A protein surface that mixes greasy side chains with exposed backbone and scattered charges poses an awkward problem. A binder has to cover the nonpolar parts while compensating the polar groups for any water it displaces. The target here, a bacterial DUF1667 domain-containing protein, presented such a site: strands and loops rich in valine, isoleucine and proline, with acidic and basic residues among them.

Target sequence: MEDGNVIIKGEVCKRGKEYLKQEFLEPKRILTSTVVVEQSRSKRLPVRTRTGIPKREIFRAMDELSKVKVQPPIKIGDVIIPNFLGTGVDLLASDDIRD

The starting binder was a nanobody (VHH): QVQLVESGGGPVEAGGSLRLSCAASGRTSSIHAMAWFRQAPGKEREFLSVLVWNTNVASIADSVKGRFTMSRDPAKITVYLQMNGLKPEDTAVYYCAATSNRGGSGYQYPSDYDDWGQGTQVTVSS

Here is the predicted structure of the unmutated complex.
Amino acid sequence: MEDGNVIIKGEVCKRGKEYLKQEFLEPKRILTSTVVVEQSRSKRLPVRTRTGIPKREIFRAMDELSKVKVQPPIKIGDVIIPNFLGTGVDLLASDDIRD
Amino acid sequence: QVQLVESGGGPVEAGGSLRLSCAASGRTSSIHAMAWFRQAPGKEREFLSVLVWNTNVASIADSVKGRFTMSRDPAKITVYLQMNGLKPEDTAVYYCAATSNRGGSGYQYPSDYDDWGQGTQVTVSS
């Protein structure tokens, strides 16, 4: 059973069924990138999305991440940005930064 | 245990603005995220915004995006909710919440939060 199991494929019109098929075929990728770290010897923090986000969001995601600045302390797994880009997917720290 | 005290609520005319404050005390070093919710009579608590403390990054609910913004003052361990363009439908008790859960999912549900304030009433007259 999938975690996104609120896949309500109820009886919908022909257009509705086609829309649902397109939703399932939407390619997703885990985004990995870095964000600027302030007030630390480390200059950048590696980050990743918790799960895949729509592939079409990747360029916008990279642009938004270029503007993000974080400060220590940070621990691997910390949520850095909840609900990143409104995707329902969180952005997480992929490494520790103590100072 | 983190204690949260909201302030800044009250009556306001439609179209007006208010800034709510939520001061945290106690084990404040444990805070990972703080949030604002509201509850209108007969309704469930509605998520409005969350701020991740270490990053100072806020996420705003679509229903109030463009009208509400969230910010913090780290020296006072306080978060704010700036509310502009207030409407009668914004009438509610506004709650501040905090969580120590660093790896929580989205932080959009009341069950995501460990500590809650008592709430402050906002009443928007037409």
């Amino acid at each position: 059973m999938e975690d996104g199991n609120v896949i309500i494929k109820g009886e919908v019109c022909k257009r509705g069924k086609e829309y649902l098929k397109q939703e399932f075929l939407e390619p997703k990728r885990i985004l990995t990138s870095t964000v600027v770290v302030e007030q630390s010897r480390s200059k950048r923090l590696p980050v990743r999305t918790r799960t895949g986000i729509p592939k079409r969001e990747i360029f916008r995601a990279m642009d938004e991440l270029s503007k993000v600045k974080v400060q220590p302390p940070i621990k691997i797994g910390d949520v850095i940005i909840p609900n990143f880009l409104g995707t329902g997917v969180d952005l997480l720290a992929s490494d520790d930064i103590r100072d | 245990q983190v204690q949260l005290v909201e302030s800044g609520g009250g009556p306001v005319e439609a179209g007006g603005s208010l800034r709510l404050s939520c001061a945290a005390s106690g084990r404040t070093s444990s805070i990972h995220a703080m949030a604002w919710f509201r509850q209108a009579p007969g309704k469930e608590r509605e998520f409005l915004s969350v701020l991740v403390w270490n990053t100072n990054v806020a996420s705003i609910a679509d229903s109030v995006k463009g009208r509400f913004t969230m910010s913090r003052d780290p020296a006072k361990i306080t978060v704010y909710l700036q509310m502009n363009g207030l409407k009668p439908e914004d009438t509610a008790v506004y709650y501040c919440a905090a969580t120590s859960n660093r790896g929580g999912s989205g932080y959009q549900y009341p069950s995501d939060y460990d500590d809650w304030g008592q709430g402050t009433q906002v009443t928007v007259s037409s």

Residues are numbered sequentially along each chain, rather than by an antibody scheme. All structures and outcomes here were computed by a structure prediction model, and real binding may differ. A script chose the mutations, and each design was built from and compared with the best so far, called the reference.

## Design 1: V52R and T55S

Both mutations fell in CDR2, the nanobody's second binding loop. Val52 rested against the target's Pro82, while Thr55 touched target Val70 and Ile80 and hydrogen-bonded to the Ile80 backbone. Computed binding went down sharply, and the model could not place the binder with confidence. A long, charged arginine may have been a poor fit for this nonpolar patch, though losing threonine's methyl group could also have mattered.

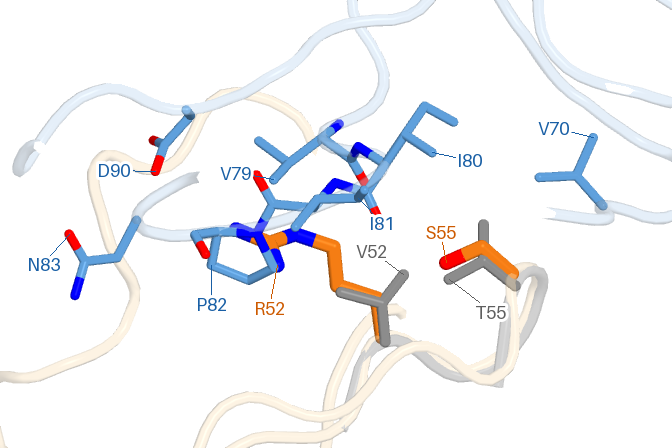
V52R and T55S laid onto the earlier pose near target Val70, Ile80 and Pro82, with old side chains in gray, new ones in orange and target residues in blue. Each close-up shows one of several predicted models, with close polar atoms joined by dashes; some don't hold up in repeat predictions, and the text doesn't count them.

## Design 2: R102N and S105L

In the binder's CDR3, Arg102 lay against target Asp78, formed a salt bridge with it and made a backbone-to-backbone hydrogen bond with Val79. Binder Ser105 only grazed target Arg50 and Asp90. The pair underperformed badly in silico, leaving no reliable structure of the complex. Asparagine is short and neutral, so the loss of the salt bridge was a plausible cause, but the leucine's share could not be separated.

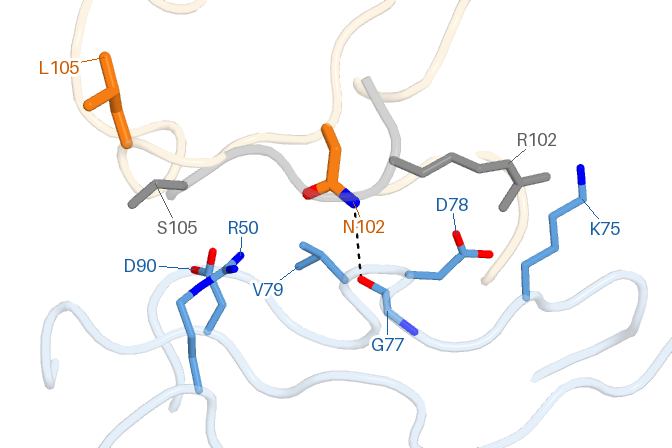
R102N and S105L, with target Arg50, Asp78, Val79 and Asp90.

## Design 3: G104K and G106P

These CDR3 glycines made hydrogen bonds through their backbones, Gly104 to target Arg50 and Gly106 to target Asp90. Replacing both was predicted to diminish binding. The binder's position became uncertain. Glycine allows backbone angles that other residues resist, and proline has no amide hydrogen to donate, so either mutation might have disturbed the loop's bonds.

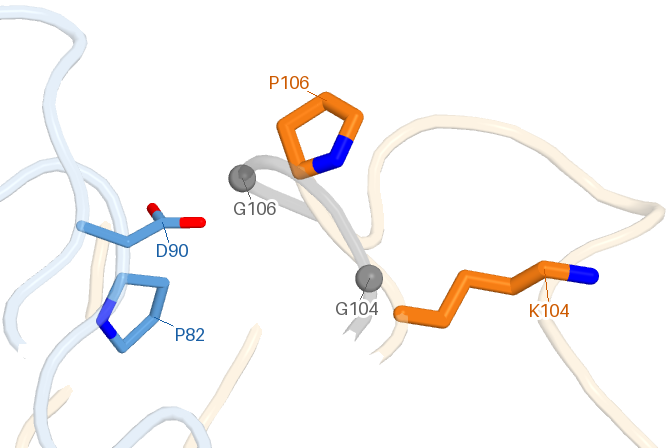
G104K and G106P, with target Pro82 and Asp90.

## Design 4: Y107L

Tyr107, also in CDR3, lay across the target's Val79 and Pro82. With leucine in its place, the predicted effect was negative, and no dependable pose emerged. Since leucine is also hydrophobic, the result suggested that tyrosine's reach or flat ring mattered beyond simple greasiness.

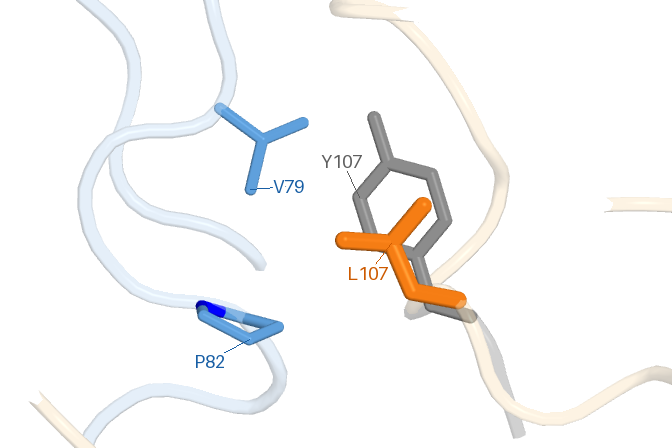
Y107L beside target Val79 and Pro82.

## Design 5: R102H

This time binder Arg102, the partner of target Asp78 and Val79, was changed alone. Histidine was expected to hurt, and the model did not settle on a complex. Shorter than arginine and mostly uncharged at neutral pH, histidine probably could not maintain the salt bridge. The starting nanobody remained the reference.

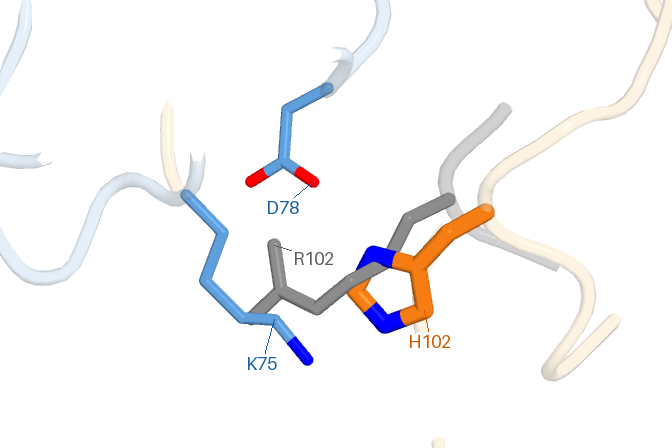
R102H near target Lys75 and Asp78.

## Design 6: N54R

Asn54 in CDR2 made a hydrogen bond to the backbone of target Pro73. Its replacement with arginine outperformed the reference in silico.

Arg54 paired its backbone with that of target Gln71, hydrogen-bonded to the Pro72 backbone and lay along Pro73 and Ile74. Arginine combines a nonpolar stem with a tip rich in hydrogen-bond donors, which likely suited a loop offering both proline rings and backbone carbonyls. N54R was carried forward.

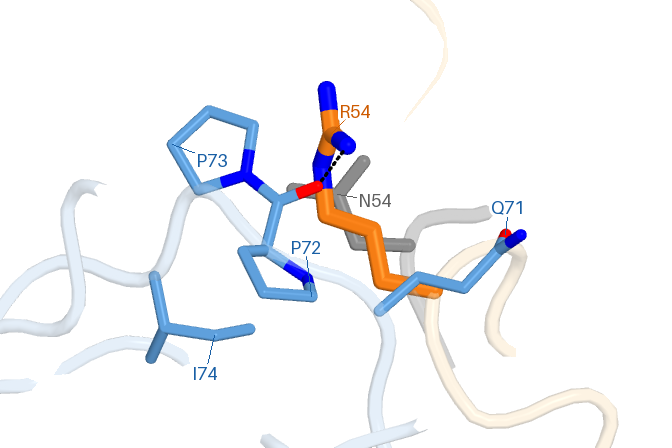
N54R with target Gln71, Pro72, Pro73 and Ile74.

## Design 7: S59L and G106D

Ser59 in CDR2 made only glancing contact with target Pro82 and Asn83, and the backbone of binder Gly106 bonded to target Asp90. Computed binding went down with these mutations.

Leu59 did settle against Pro82 and Asn83, but Asp106 found no lasting partner. The binder also lost the bond from Gly104 to target Arg50 and the contact between Val52 and target Ile80. Repulsion between the new aspartate and Asp90 may have shifted CDR3, although the leucine could have contributed too.

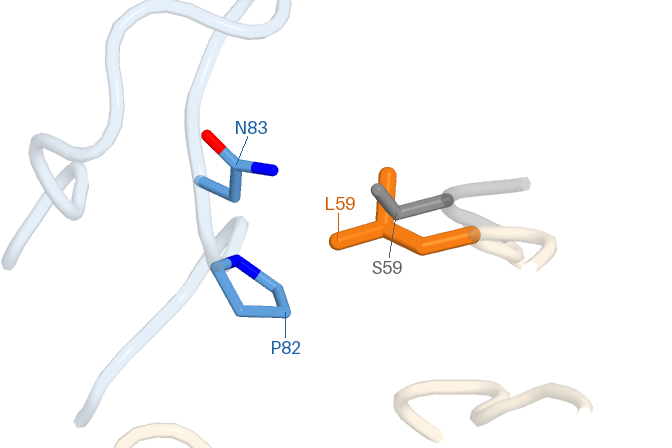
S59L beside target Pro82 and Asn83.

## Design 8: V50F

In the reference, Val50 of CDR2 just brushed target Pro82. Phenylalanine there had a strongly negative predicted effect, with no trustworthy placement of the binder. A light contact need not mean there is room to spare: the ring may have crowded the target or the nanobody's own neighboring side chains.

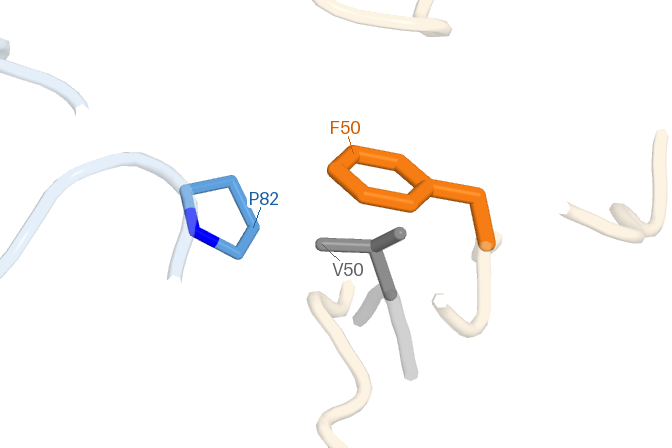
V50F next to target Pro82.

## Design 9: V52R and T55D

Binder Val52 sat against target Ile80 and Pro82, while Thr55 touched target Val70 and Ile80 and bonded to the latter's backbone. Making both positions charged was expected to hurt severely. The model offered no convincing complex. Stripping water from charged groups to press them onto hydrocarbon is costly, which could explain the result, but neither mutation was tested alone.

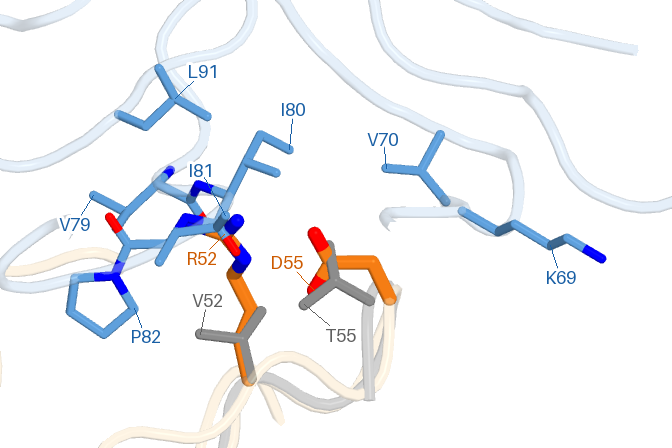
V52R and T55D laid onto the earlier pose, with target Lys69, Val70, Ile80 and Pro82.

## Design 10: R54F

Phenylalanine replaced binder Arg54, which ran along the target loop from Gln71 to Ile74. Computed binding fell steeply, and the arrangement of the two proteins became uncertain. An aromatic ring can stack on proline, but this one has no hydrogen-bond donor. Both asparagine and arginine could donate to the target backbone, so that ability probably mattered here.

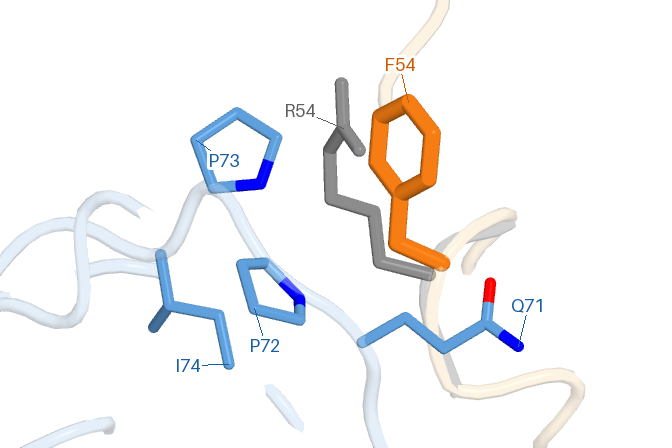
R54F with target Gln71, Pro72, Pro73 and Ile74.

## Design 11: S59D

Binder Ser59, at the fringe of target Pro82 and Asn83, became aspartate. This mutation was predicted to boost binding greatly.

Asp59 pressed against Asn83 and hydrogen-bonded to it, while binder Tyr107 lost its contact with Pro82. A carboxylate reaches farther than serine's hydroxyl and is a good acceptor for an amide, so it seems to have turned a marginal contact into a specific one. S59D joined N54R in the reference.

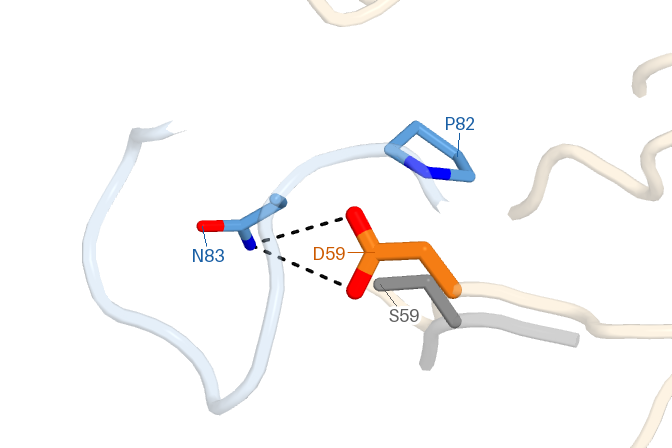
S59D beside target Pro82 and Asn83.

## Design 12: V50A and R102Q

In the updated reference, binder Val50 leaned on target Pro82. Binder Arg102 kept its contacts with target Asp78 and Val79 and also bonded to the Pro73 backbone. The double mutant underperformed by a wide margin in silico and yielded no reliable pose. Glutamine cannot form a salt bridge and alanine covers less surface than valine, so either loss, or both, could have been responsible.

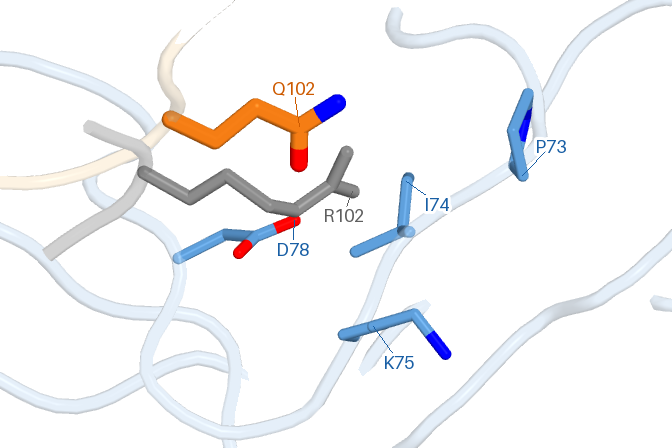
R102Q with target Pro73, Ile74, Lys75 and Asp78.

## Design 13: G106P

Here proline alone replaced binder Gly106, whose backbone bonded to target Asp90. The predicted effect was negative.

Pro106 made no consistent contact with the target. Binder Ser105 picked up a hydrogen bond to Asp90, but Gly104 lost its bond to target Arg50. Proline's missing amide hydrogen would account for the broken bond at position 106, and its rigid ring may have reshaped the neighboring loop.

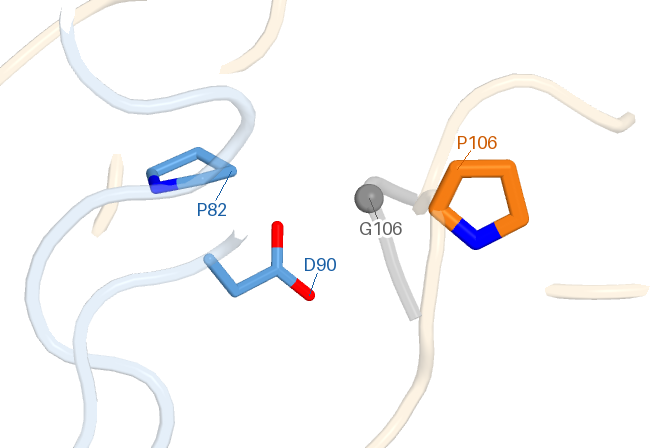
G106P near target Pro82 and Asp90.

## Design 14: G104P and Y107G

In CDR3, Gly104 bonded through its backbone to target Arg50, and Tyr107 rested on target Val79. Together, the mutations were predicted to diminish binding drastically. No credible complex was available to inspect. Stiffening one part of the loop while removing a large side chain from another may have cost both shape and packing.

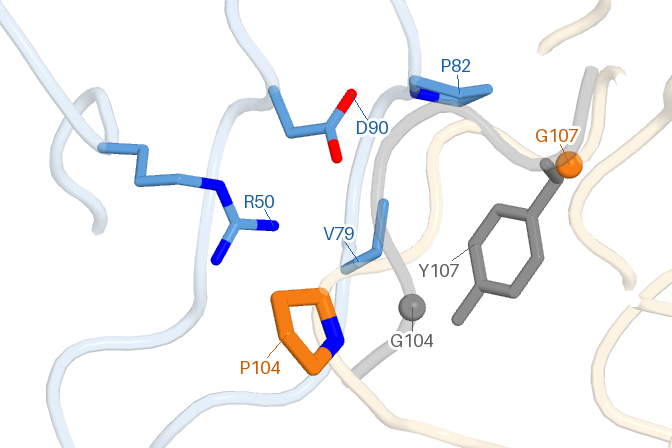
G104P and Y107G, with target Arg50, Val79, Pro82 and Asp90.

## Design 15: V52Y

Binder Val52, in contact with target Pro82, was exchanged for tyrosine. Computed binding dropped a long way, and the model could not confidently position the nanobody. Both designs containing Arg52 had fared similarly, albeit with a second mutation. A space too tight for large side chains would fit all three results.

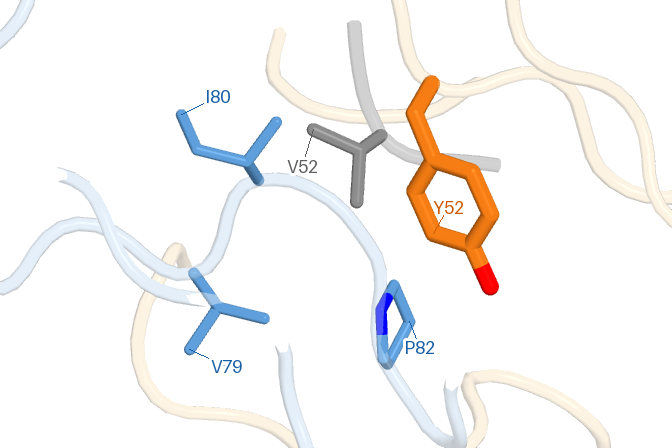
V52Y with target Val79, Ile80 and Pro82.

## Design 16: S105R and G106M

Binder Ser105 skimmed target Arg50 and Asp90, while its neighbor Gly106 held the backbone bond to Asp90. Enlarging both was expected to help.

Met106 kept that bond and added packing against target Asn83 and Gly88, so glycine itself was evidently not required. Arg105 lay against target Arg50, despite bringing like charges close together. The added contact surface may have outweighed the repulsion, though neither mutation could be credited alone. Both entered the reference.

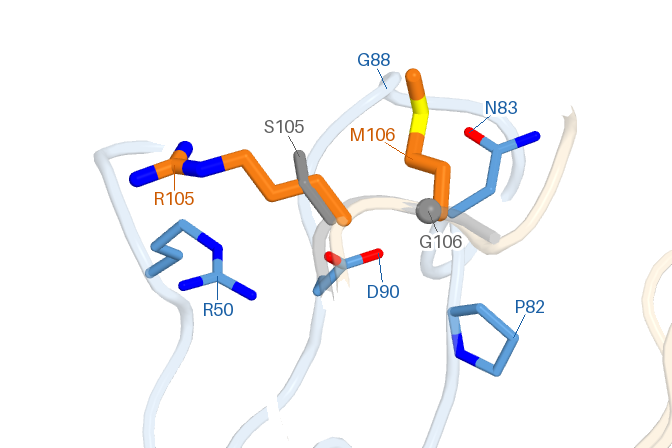
S105R and G106M, with target Arg50, Asn83, Gly88 and Asp90.

## Design 17: R105Y

Tyrosine replaced binder Arg105, which sat against the similarly charged target Arg50. Computed binding was essentially unchanged. Tyr105 also rested on Arg50, which suggested that contact mattered more than charge at this position. The contacts did not explain why removing the like-charge pairing brought no gain, and the reference kept Arg105.

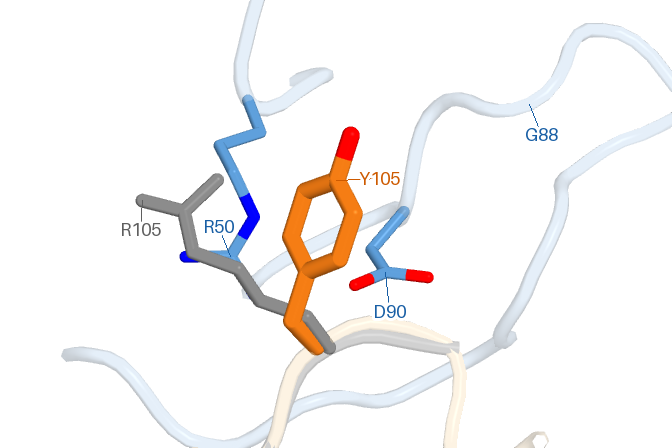
R105Y with target Arg50, Gly88 and Asp90.

## The final design

Design 16 was the best overall. It carried N54R, S59D, S105R and G106M, far outperformed the starting nanobody in silico and had a confidently predicted interface.

Final sequence: QVQLVESGGGPVEAGGSLRLSCAASGRTSSIHAMAWFRQAPGKEREFLSVLVWRTNVADIADSVKGRFTMSRDPAKITVYLQMNGLKPEDTAVYYCAATSNRGGRMYQYPSDYDDWGQGTQVTVSS

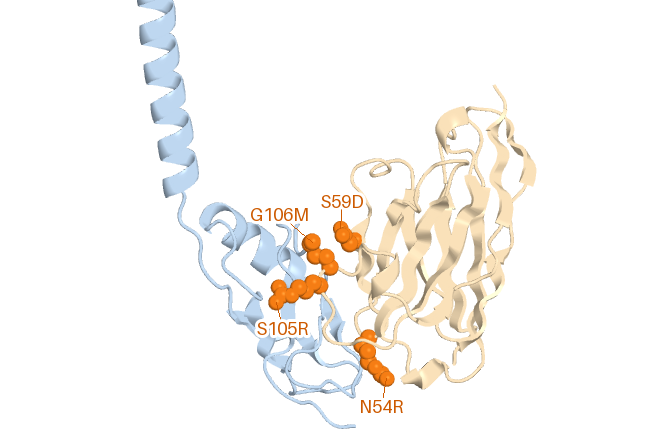
The whole final complex, with the target in pale blue, the binder in pale orange and the side chains that differ from the start as orange spheres.

## What this target wants from a binder

The predictions favored compact CDR2 side chains over the target's nonpolar patch. Binder Val50, Val52, Thr55 and Val57 together covered target Val68, Val70, Ile80, Ile81 and Pro82, although Val57 was never varied. Around that patch they favored well-matched polar groups on the binder: arginine at 54 for the backbone of the target's proline-rich loop, aspartate at 59 for target Asn83, and arginine at 102 for target Asp78.

In the rest of CDR3, the best computed binding came with Gly104 bonded to target Arg50, a residue at 106 that preserved the backbone bond to target Asp90, and Tyr107 over target Val79 and Pro82. With methionine at 106, arginine and tyrosine served about equally at 105.

The predictions argued against aromatic bulk at binder positions 50 and 52, a charged pair at 52 and 55, phenylalanine at 54, leucine at 107, proline at 106 and giving up the positive charge at 102. Aspartate at 106 and replacements for Gly104 also looked unfavorable, but were seen only alongside other mutations.